# Mutating a nanobody against deoxyuridine 5'-triphosphate nucleotidohydrolase

The target is deoxyuridine 5'-triphosphate nucleotidohydrolase from saccharomyceta.

Target sequence: MSAAPESNNTTVSSPPAKRVKTAAAMEPIPLQVKKLSDKGRLPTRGSAFAAGYDIYAAHDTTIPARGKALVDTDISLAVPEGTYGRIAPRSGLASKHFIDTGAGVIDADYRGQVKVLLFNHAENDFEIKEGDRVAQLVLERIYTPEVVEVQELQESVRGAGGFGSTG

Starting nanobody, numbered sequentially along the chain: QVQLVESGGGLVQAGGSLRLSCVVSGSISNIIAMGWYRQAPGKQRELVAAIISGGRTIYVDSVKGRFTISKDNAKKTVYLQMNSLKPEDTADYFCNLVAMGGDFLDVWGQGTQVTVSS

All structures and changes in binding described here are computed predictions, and none has been checked by experiment.

## Trial 1: Ser53His + Asn96His + Phe104Trp + Asp106Pro

In the binder's CDR3, Phe104 rests against target Leu70 and Lys115, while Asp106 touches target Leu70 and salt-bridges Lys68. Binder Ser53 and Asn96 graze target Ala103 and Lys68, respectively. Do these mutations cost us anything in binding?

Prediction: Yes, much of the binding is expected to be lost. No reliable pose emerges. Proline cannot keep the salt bridge and tryptophan may crowd its site, but neither is tested alone. The starting sequence remains the working design.

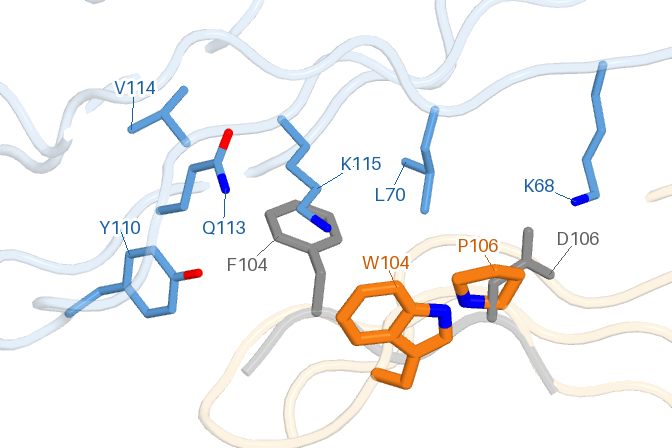
Phe104Trp + Asp106Pro overlaid on the earlier pose, with old side chains gray, new ones orange, and target residues, including Lys68, Leu70 and Lys115, blue. The close-ups each come from a single predicted structure, whose polar contacts are dashed; the text goes by what most predictions agree on, which may be fewer bonds.

## Trial 2: Asn30Arg + Ile58Leu

Binder Asn30, in CDR1, just reaches target Asp107, and Ile58, in CDR2, lies against target Phe119. Is binding better after Asn30Arg + Ile58Leu, or not?

Prediction: Better, yes, as modelled. Arg30 leans on target Val105 and salt-bridges Asp107, while Leu58 meets target Asp100, Phe119 and His121. Binder Phe104 also gains target Tyr110. A long, positive side chain reaching an acid plausibly helps, though Leu58 may contribute. This becomes the working design.

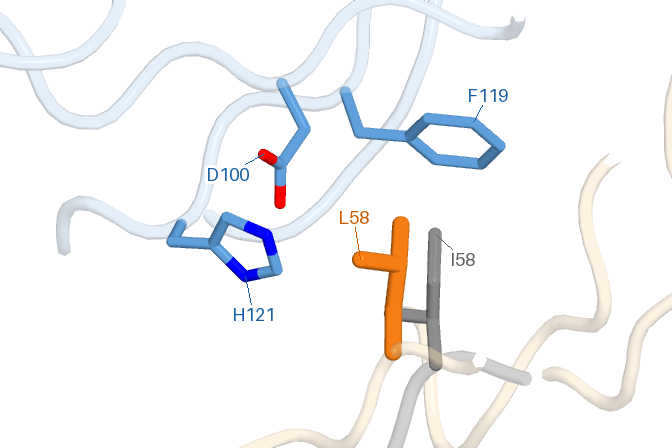
Ile58Leu beside target Asp100, Phe119 and His121.

## Trial 3: Ile32Lys + Ser53Arg + Tyr59Ser + Phe104Ile

Binder Ile32 contacts target Gly104, and binder Phe104 nestles among target Leu70, Tyr110, Val114 and Lys115. Binder Ser53 and Tyr59 brush target Ala103 and His121, respectively. How do these mutations affect the thermodynamic favourability of binding?

Prediction: Computed favourability goes down sharply. The binder cannot be placed with confidence. New charges near a largely nonpolar loop, or loss of the aromatic ring, could be responsible. The working design stands.

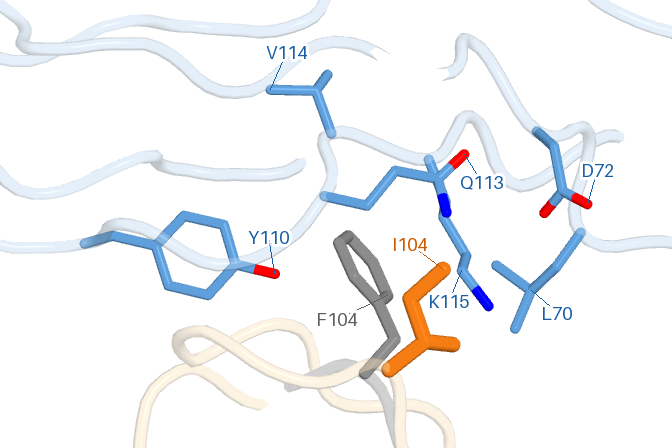
Phe104Ile overlaid on the earlier pose, near target Leu70, Tyr110, Val114 and Lys115.

## Trial 4: Val98Asn + Phe104Ser

In CDR3, Val98 covers target Leu70 and Leu117, adjoining the patch under binder Phe104. Is binding lower or higher after Val98Asn + Phe104Ser?

Prediction: Lower, in the model. Asn98 keeps target Leu117 and hydrogen-bonds to Lys68, but Ser104 finds no lasting partner. Binder Arg30 trades target Val105 for Tyr110 and a salt bridge to Asp109. The new polar contacts apparently cannot repay the lost hydrophobic packing, and neither mutation is kept.

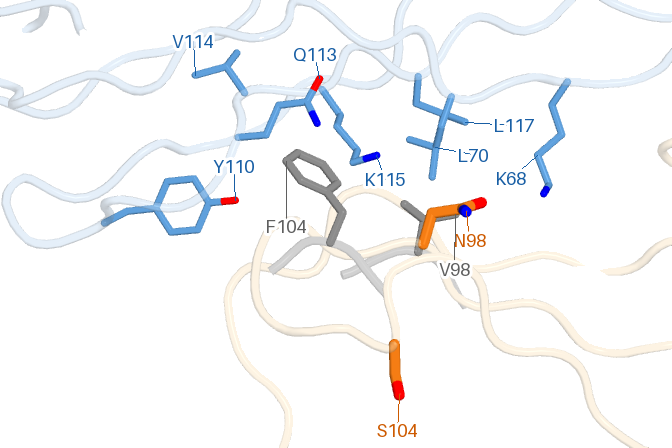
Val98Asn + Phe104Ser near target Lys68, Leu70, Tyr110 and Leu117.

## Trial 5: Arg30Asn + Arg56Thr + Leu58Ile

Binder Arg30 pairs with target Asp107. In CDR2, Arg56 pairs with target Asp100 and hydrogen-bonds to the Thr101 backbone, while Leu58 touches target Asp100, Phe119 and His121. Do these mutations render the binder less effective?

Prediction: Yes, it is expected to bind less effectively. Asn30 only skims target Asp107, and Thr56 makes no stable contact. Ile58 keeps leucine's partners, so the two missing salt bridges are the likelier cause. The variant is dropped.

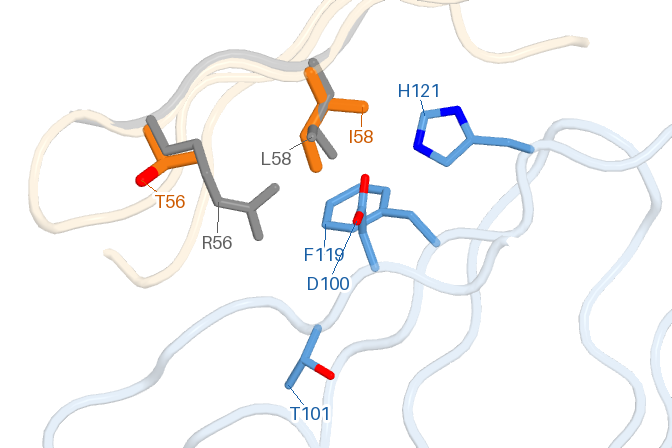
Leu58Ile + Arg56Thr beside target Asp100, Thr101, Phe119 and His121.

## Trial 6: Arg30His + Arg56Ser + Leu58Arg + Met100Phe

Binder Arg30 and Arg56 hold target Asp107 and Asp100, and Leu58's partners include target Phe119. In CDR3, Met100 lies on target Val105 and Tyr110. Does this set cost us any binding?

Prediction: Yes, the computed loss is large. Both original salt bridges disappear. Arg58 forms its own with target Asp100 but leaves Phe119, and Phe100 adds target Ile106. Relocating a positive charge seems a poor substitute for the original arrangement. Nothing is carried forward.

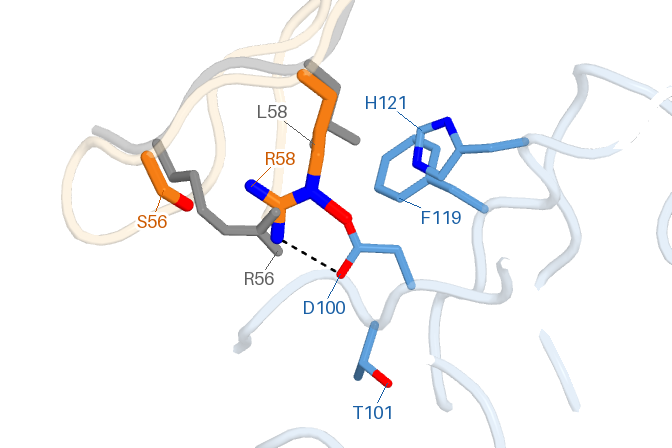
Leu58Arg + Arg56Ser near target Asp100, Thr101, Phe119 and His121.

## Trial 7: Ile32Phe + Ala33Ser + Leu58Arg

In CDR1, Ile32 sits on target Gly104, and Ala33 grazes target Leu117 and Phe119. Binder Leu58 contacts target Asp100, Phe119 and His121. Is binding better after these mutations, or not?

Prediction: Not better; it is predicted to be far worse. There is no dependable pose to explain why, although extra bulk and polarity may disturb a close, hydrophobic fit. The working design is unchanged.

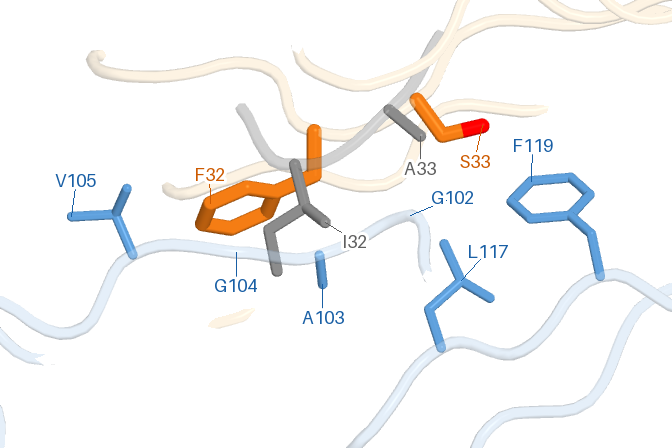
Ile32Phe + Ala33Ser near target Gly104, Leu117 and Phe119.

## Trial 8: Asp103Asn + Asp106Pro

In CDR3, Asp103 lightly touches target Tyr110 and Gln113, and Asp106 pairs with target Lys68. How is the thermodynamic favourability of binding affected by Asp103Asn + Asp106Pro?

Prediction: It goes down steeply in the model, leaving the binder's placement uncertain. Both mutations remove negative charge, and proline also constrains the backbone. Asp106Pro is the stronger suspect because it removes a salt bridge, but its effect is not isolated. Both are discarded.

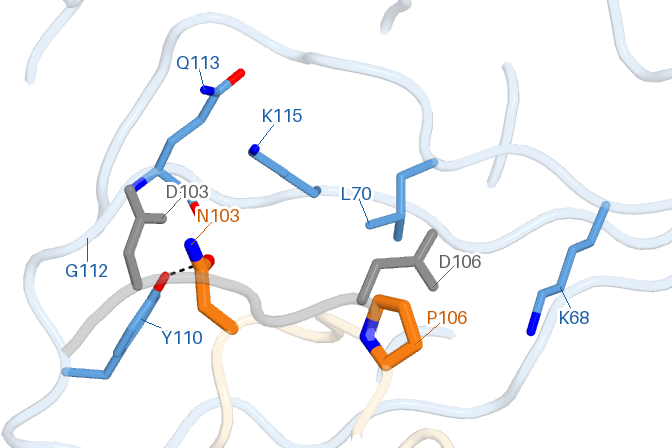
Asp106Pro + Asp103Asn near target Lys68, Tyr110 and Gln113.

## Trial 9: Ile52Leu + Met100Tyr + Gly102Ala

In CDR2, Ile52 contacts target Gly102, Ala103 and Phe119. Binder Met100 meets target Val105 and Tyr110, and the binder's own Gly102 skims target Tyr110 and Gly112. Is binding lower or higher after these mutations?

Prediction: Higher, as computed. Tyr100 spreads across target Ile87, Gly104, Val105, Ile106 and Tyr110 and hydrogen-bonds to the Lys115 backbone. Leu52 keeps only target Phe119, and Ala102 remains peripheral. Binder Asn96 and Phe104 gain hydrogen bonds, although Arg56 loses one and Phe104 sheds some packing. Tyrosine's broad ring and polar tip probably suit this mixed surface, but the gain belongs to the set. All three enter the working design.

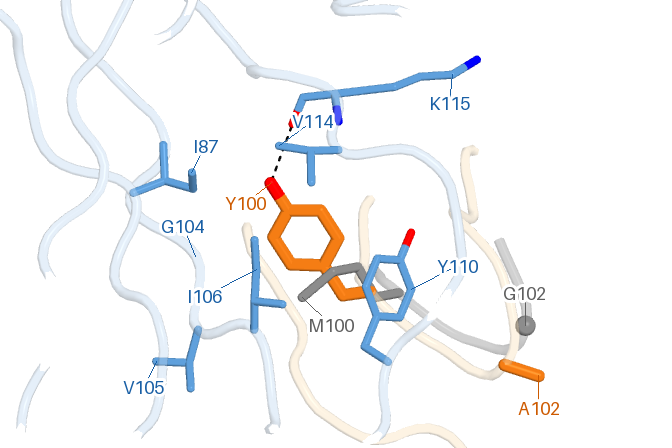
Met100Tyr + Gly102Ala near target Ile87, Val105, Ile106, Tyr110 and Lys115.

## Trial 10: Arg30Lys + Leu52Gly + Leu58Ile + Phe104Arg

Binder Arg30 engages target Val105 and Asp107, and both leucines touch target Phe119. Binder Phe104 contacts target Leu70 and Lys115, with a backbone hydrogen bond to Tyr110. Does this combination make the binder less effective?

Prediction: Yes, far less effective binding is expected, and no trustworthy pose is found. Glycine removes a packing side chain, and Arg104 would bring positive charge near target Lys115, so either could hurt. The working design stays.

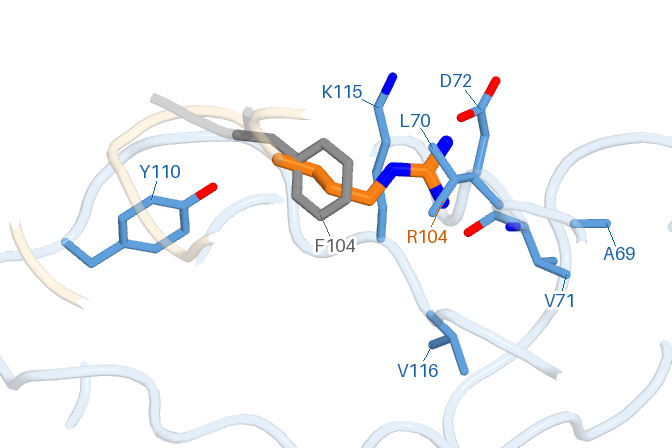
Phe104Arg overlaid on the earlier pose, near target Leu70, Asp72, Tyr110 and Lys115.

## Trial 11: Ile28Val + Tyr59Trp + Ala99Gly + Asp103Glu

Binder Ile28, Tyr59 and Ala99, one in each CDR, have no persistent target contact. Binder Asp103 brushes target Tyr110, Gly112 and Gln113. Do these mutations cost us anything in binding?

Prediction: No, they bring a large predicted gain. Glu103 hydrogen-bonds to the backbone of target Gln113, while the other three still lack steady partners. Binder Leu52 and Val98 gain packing, while Ile32, Ala50 and Val60 lose some. Glutamate's longer reach and glycine's flexibility may help CDR3 settle, but the contacts do not fully explain the gain. All four are carried forward.

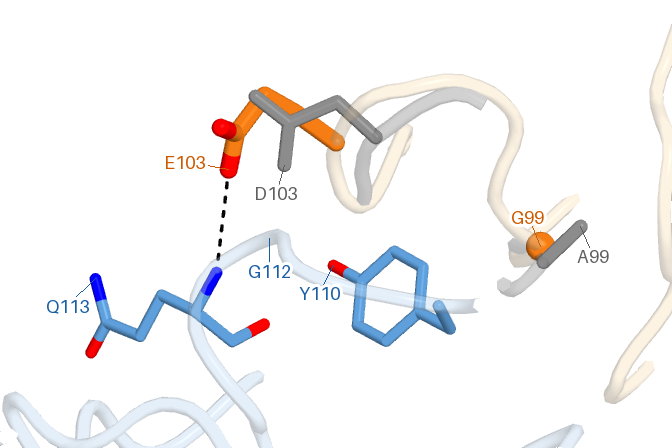
Asp103Glu + Ala99Gly with target Tyr110, Gly112 and Gln113.

## Trial 12: Arg30Phe + Ile32Ser + Phe104Thr + Asp106Glu

Binder Arg30 and Asp106 pair with target Asp107 and Lys68, and Ile32 meets target Gly104. Binder Phe104 now touches target Leu70, Ile106, Tyr110, Val114 and Lys115. Is binding better after these mutations, or not?

Prediction: No, modelled binding is much worse, with no convincing pose. Losing arginine's charge and two hydrophobic side chains is a plausible cause. Glu106 preserves its charge and cannot be judged separately. None is kept.

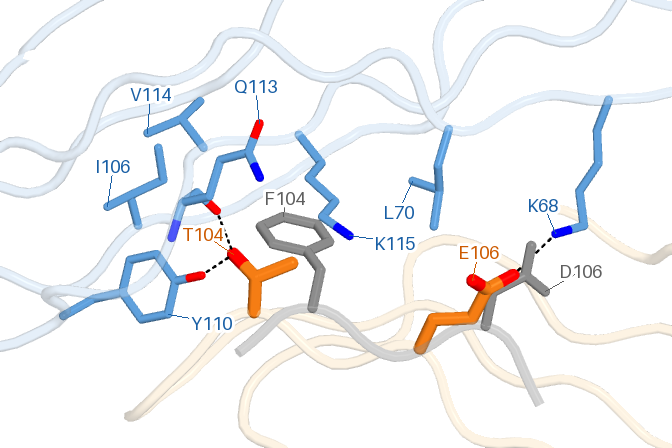
Phe104Thr + Asp106Glu near target Lys68, Leu70, Tyr110 and Lys115.

## Trial 13: Gly101Gln + Leu105Tyr + Asp106Pro

In CDR3, Gly101 grazes target Tyr110, Leu105 grazes target Leu70, and Asp106 salt-bridges target Lys68. What do these mutations do to the thermodynamic favourability of binding?

Prediction: It is computed to fall greatly. As with the earlier variants carrying Pro106, the pose is unresolved. That pattern suggests the salt bridge or loop shape matters, though other mutations accompany the proline each time. The working design holds.

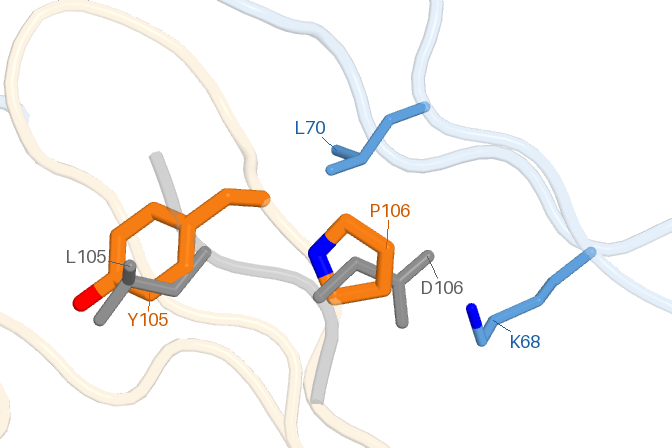
Asp106Pro + Leu105Tyr overlaid on the earlier pose, beside target Lys68 and Leu70.

## Trial 14: Arg30Asn + Arg56Ser + Tyr100Met

Binder Arg30 and Arg56 pair with target Asp107 and Asp100. Binder Tyr100 covers target Val105, Ile106 and Tyr110, hydrogen-bonding to the Val105 and Asp107 backbones and the Asp107 side chain. Is binding lower or higher after these mutations?

Prediction: Lower, as modelled. Both salt bridges vanish, and Met100 retains only target Tyr110. Methionine has no hydroxyl, so lost hydrogen bonds and packing probably compound the missing charges. The variant is set aside.

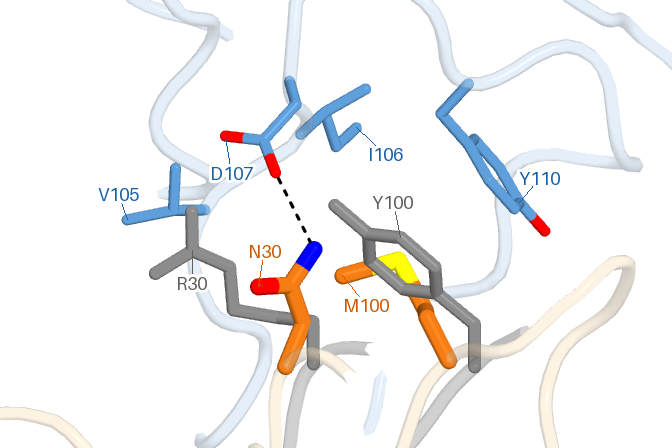
Tyr100Met + Arg30Asn near target Val105, Ile106, Asp107 and Tyr110.

## Trial 15: Trp59Tyr + Ala102Gly + Phe104Asp

Binder Trp59 has no stable target partner, and Ala102 skims target Tyr110 and Gly112. Binder Phe104 occupies the patch around target Leu70 and Tyr110. Do these mutations leave the binder less effective?

Prediction: Yes, it is expected to bind much less effectively. Asp104 salt-bridges target Lys115 but sits near the like-charged Asp72, and binder Tyr100 loses its hydrogen bonds. Residues 59 and 102 make no lasting contact. Repulsion and lost contacts likely outweigh the new ion pair, and the mutations are not kept.

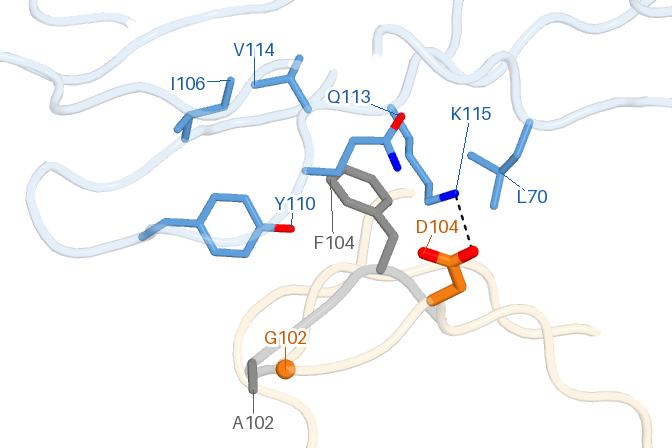
Phe104Asp + Ala102Gly near target Leu70, Ile106, Tyr110 and Lys115.

## What this target wants from a binder

The best design comes from trial 11 and is predicted to bind far better than the start. It carries Ile28Val + Asn30Arg + Ile52Leu + Ile58Leu + Tyr59Trp + Ala99Gly + Met100Tyr + Gly102Ala + Asp103Glu.

Final sequence: QVQLVESGGGLVQAGGSLRLSCVVSGSVSRIIAMGWYRQAPGKQRELVAAILSGGRTLWVDSVKGRFTISKDNAKKTVYLQMNSLKPEDTADYFCNLVGYGAEFLDVWGQGTQVTVSS

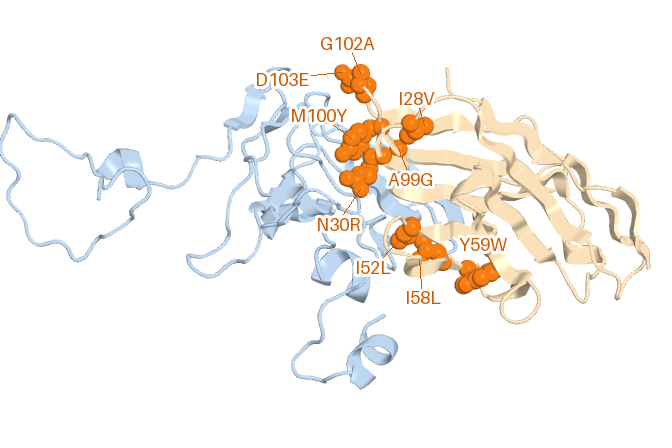
The whole final complex, with the target pale blue, the binder pale orange, and side chains that differ from the start as orange spheres.

The predictions favour two aromatic residues in CDR3: Phe104 on the target's Leu70 and Tyr110 patch, and Tyr100 packing and hydrogen-bonding along target Val105 to Asp107. Aliphatic binder residues support them, with Ile32 on target Gly104, Val98 on target Leu70 and Leu117, and Leu52 and Leu58 on target Phe119.

They also favour matched charges: binder Arg30 with target Asp107, binder Arg56 with target Asp100, and binder Asp106 with target Lys68. Binder Glu103 adds a hydrogen bond to the target backbone.

Because every mutation is tested in company, these preferences are inferences. The predictions argue against replacing binder Phe104, removing the arginines at 30 and 56, placing proline at 106, or putting charged, polar or bulkier side chains at 32 and 58.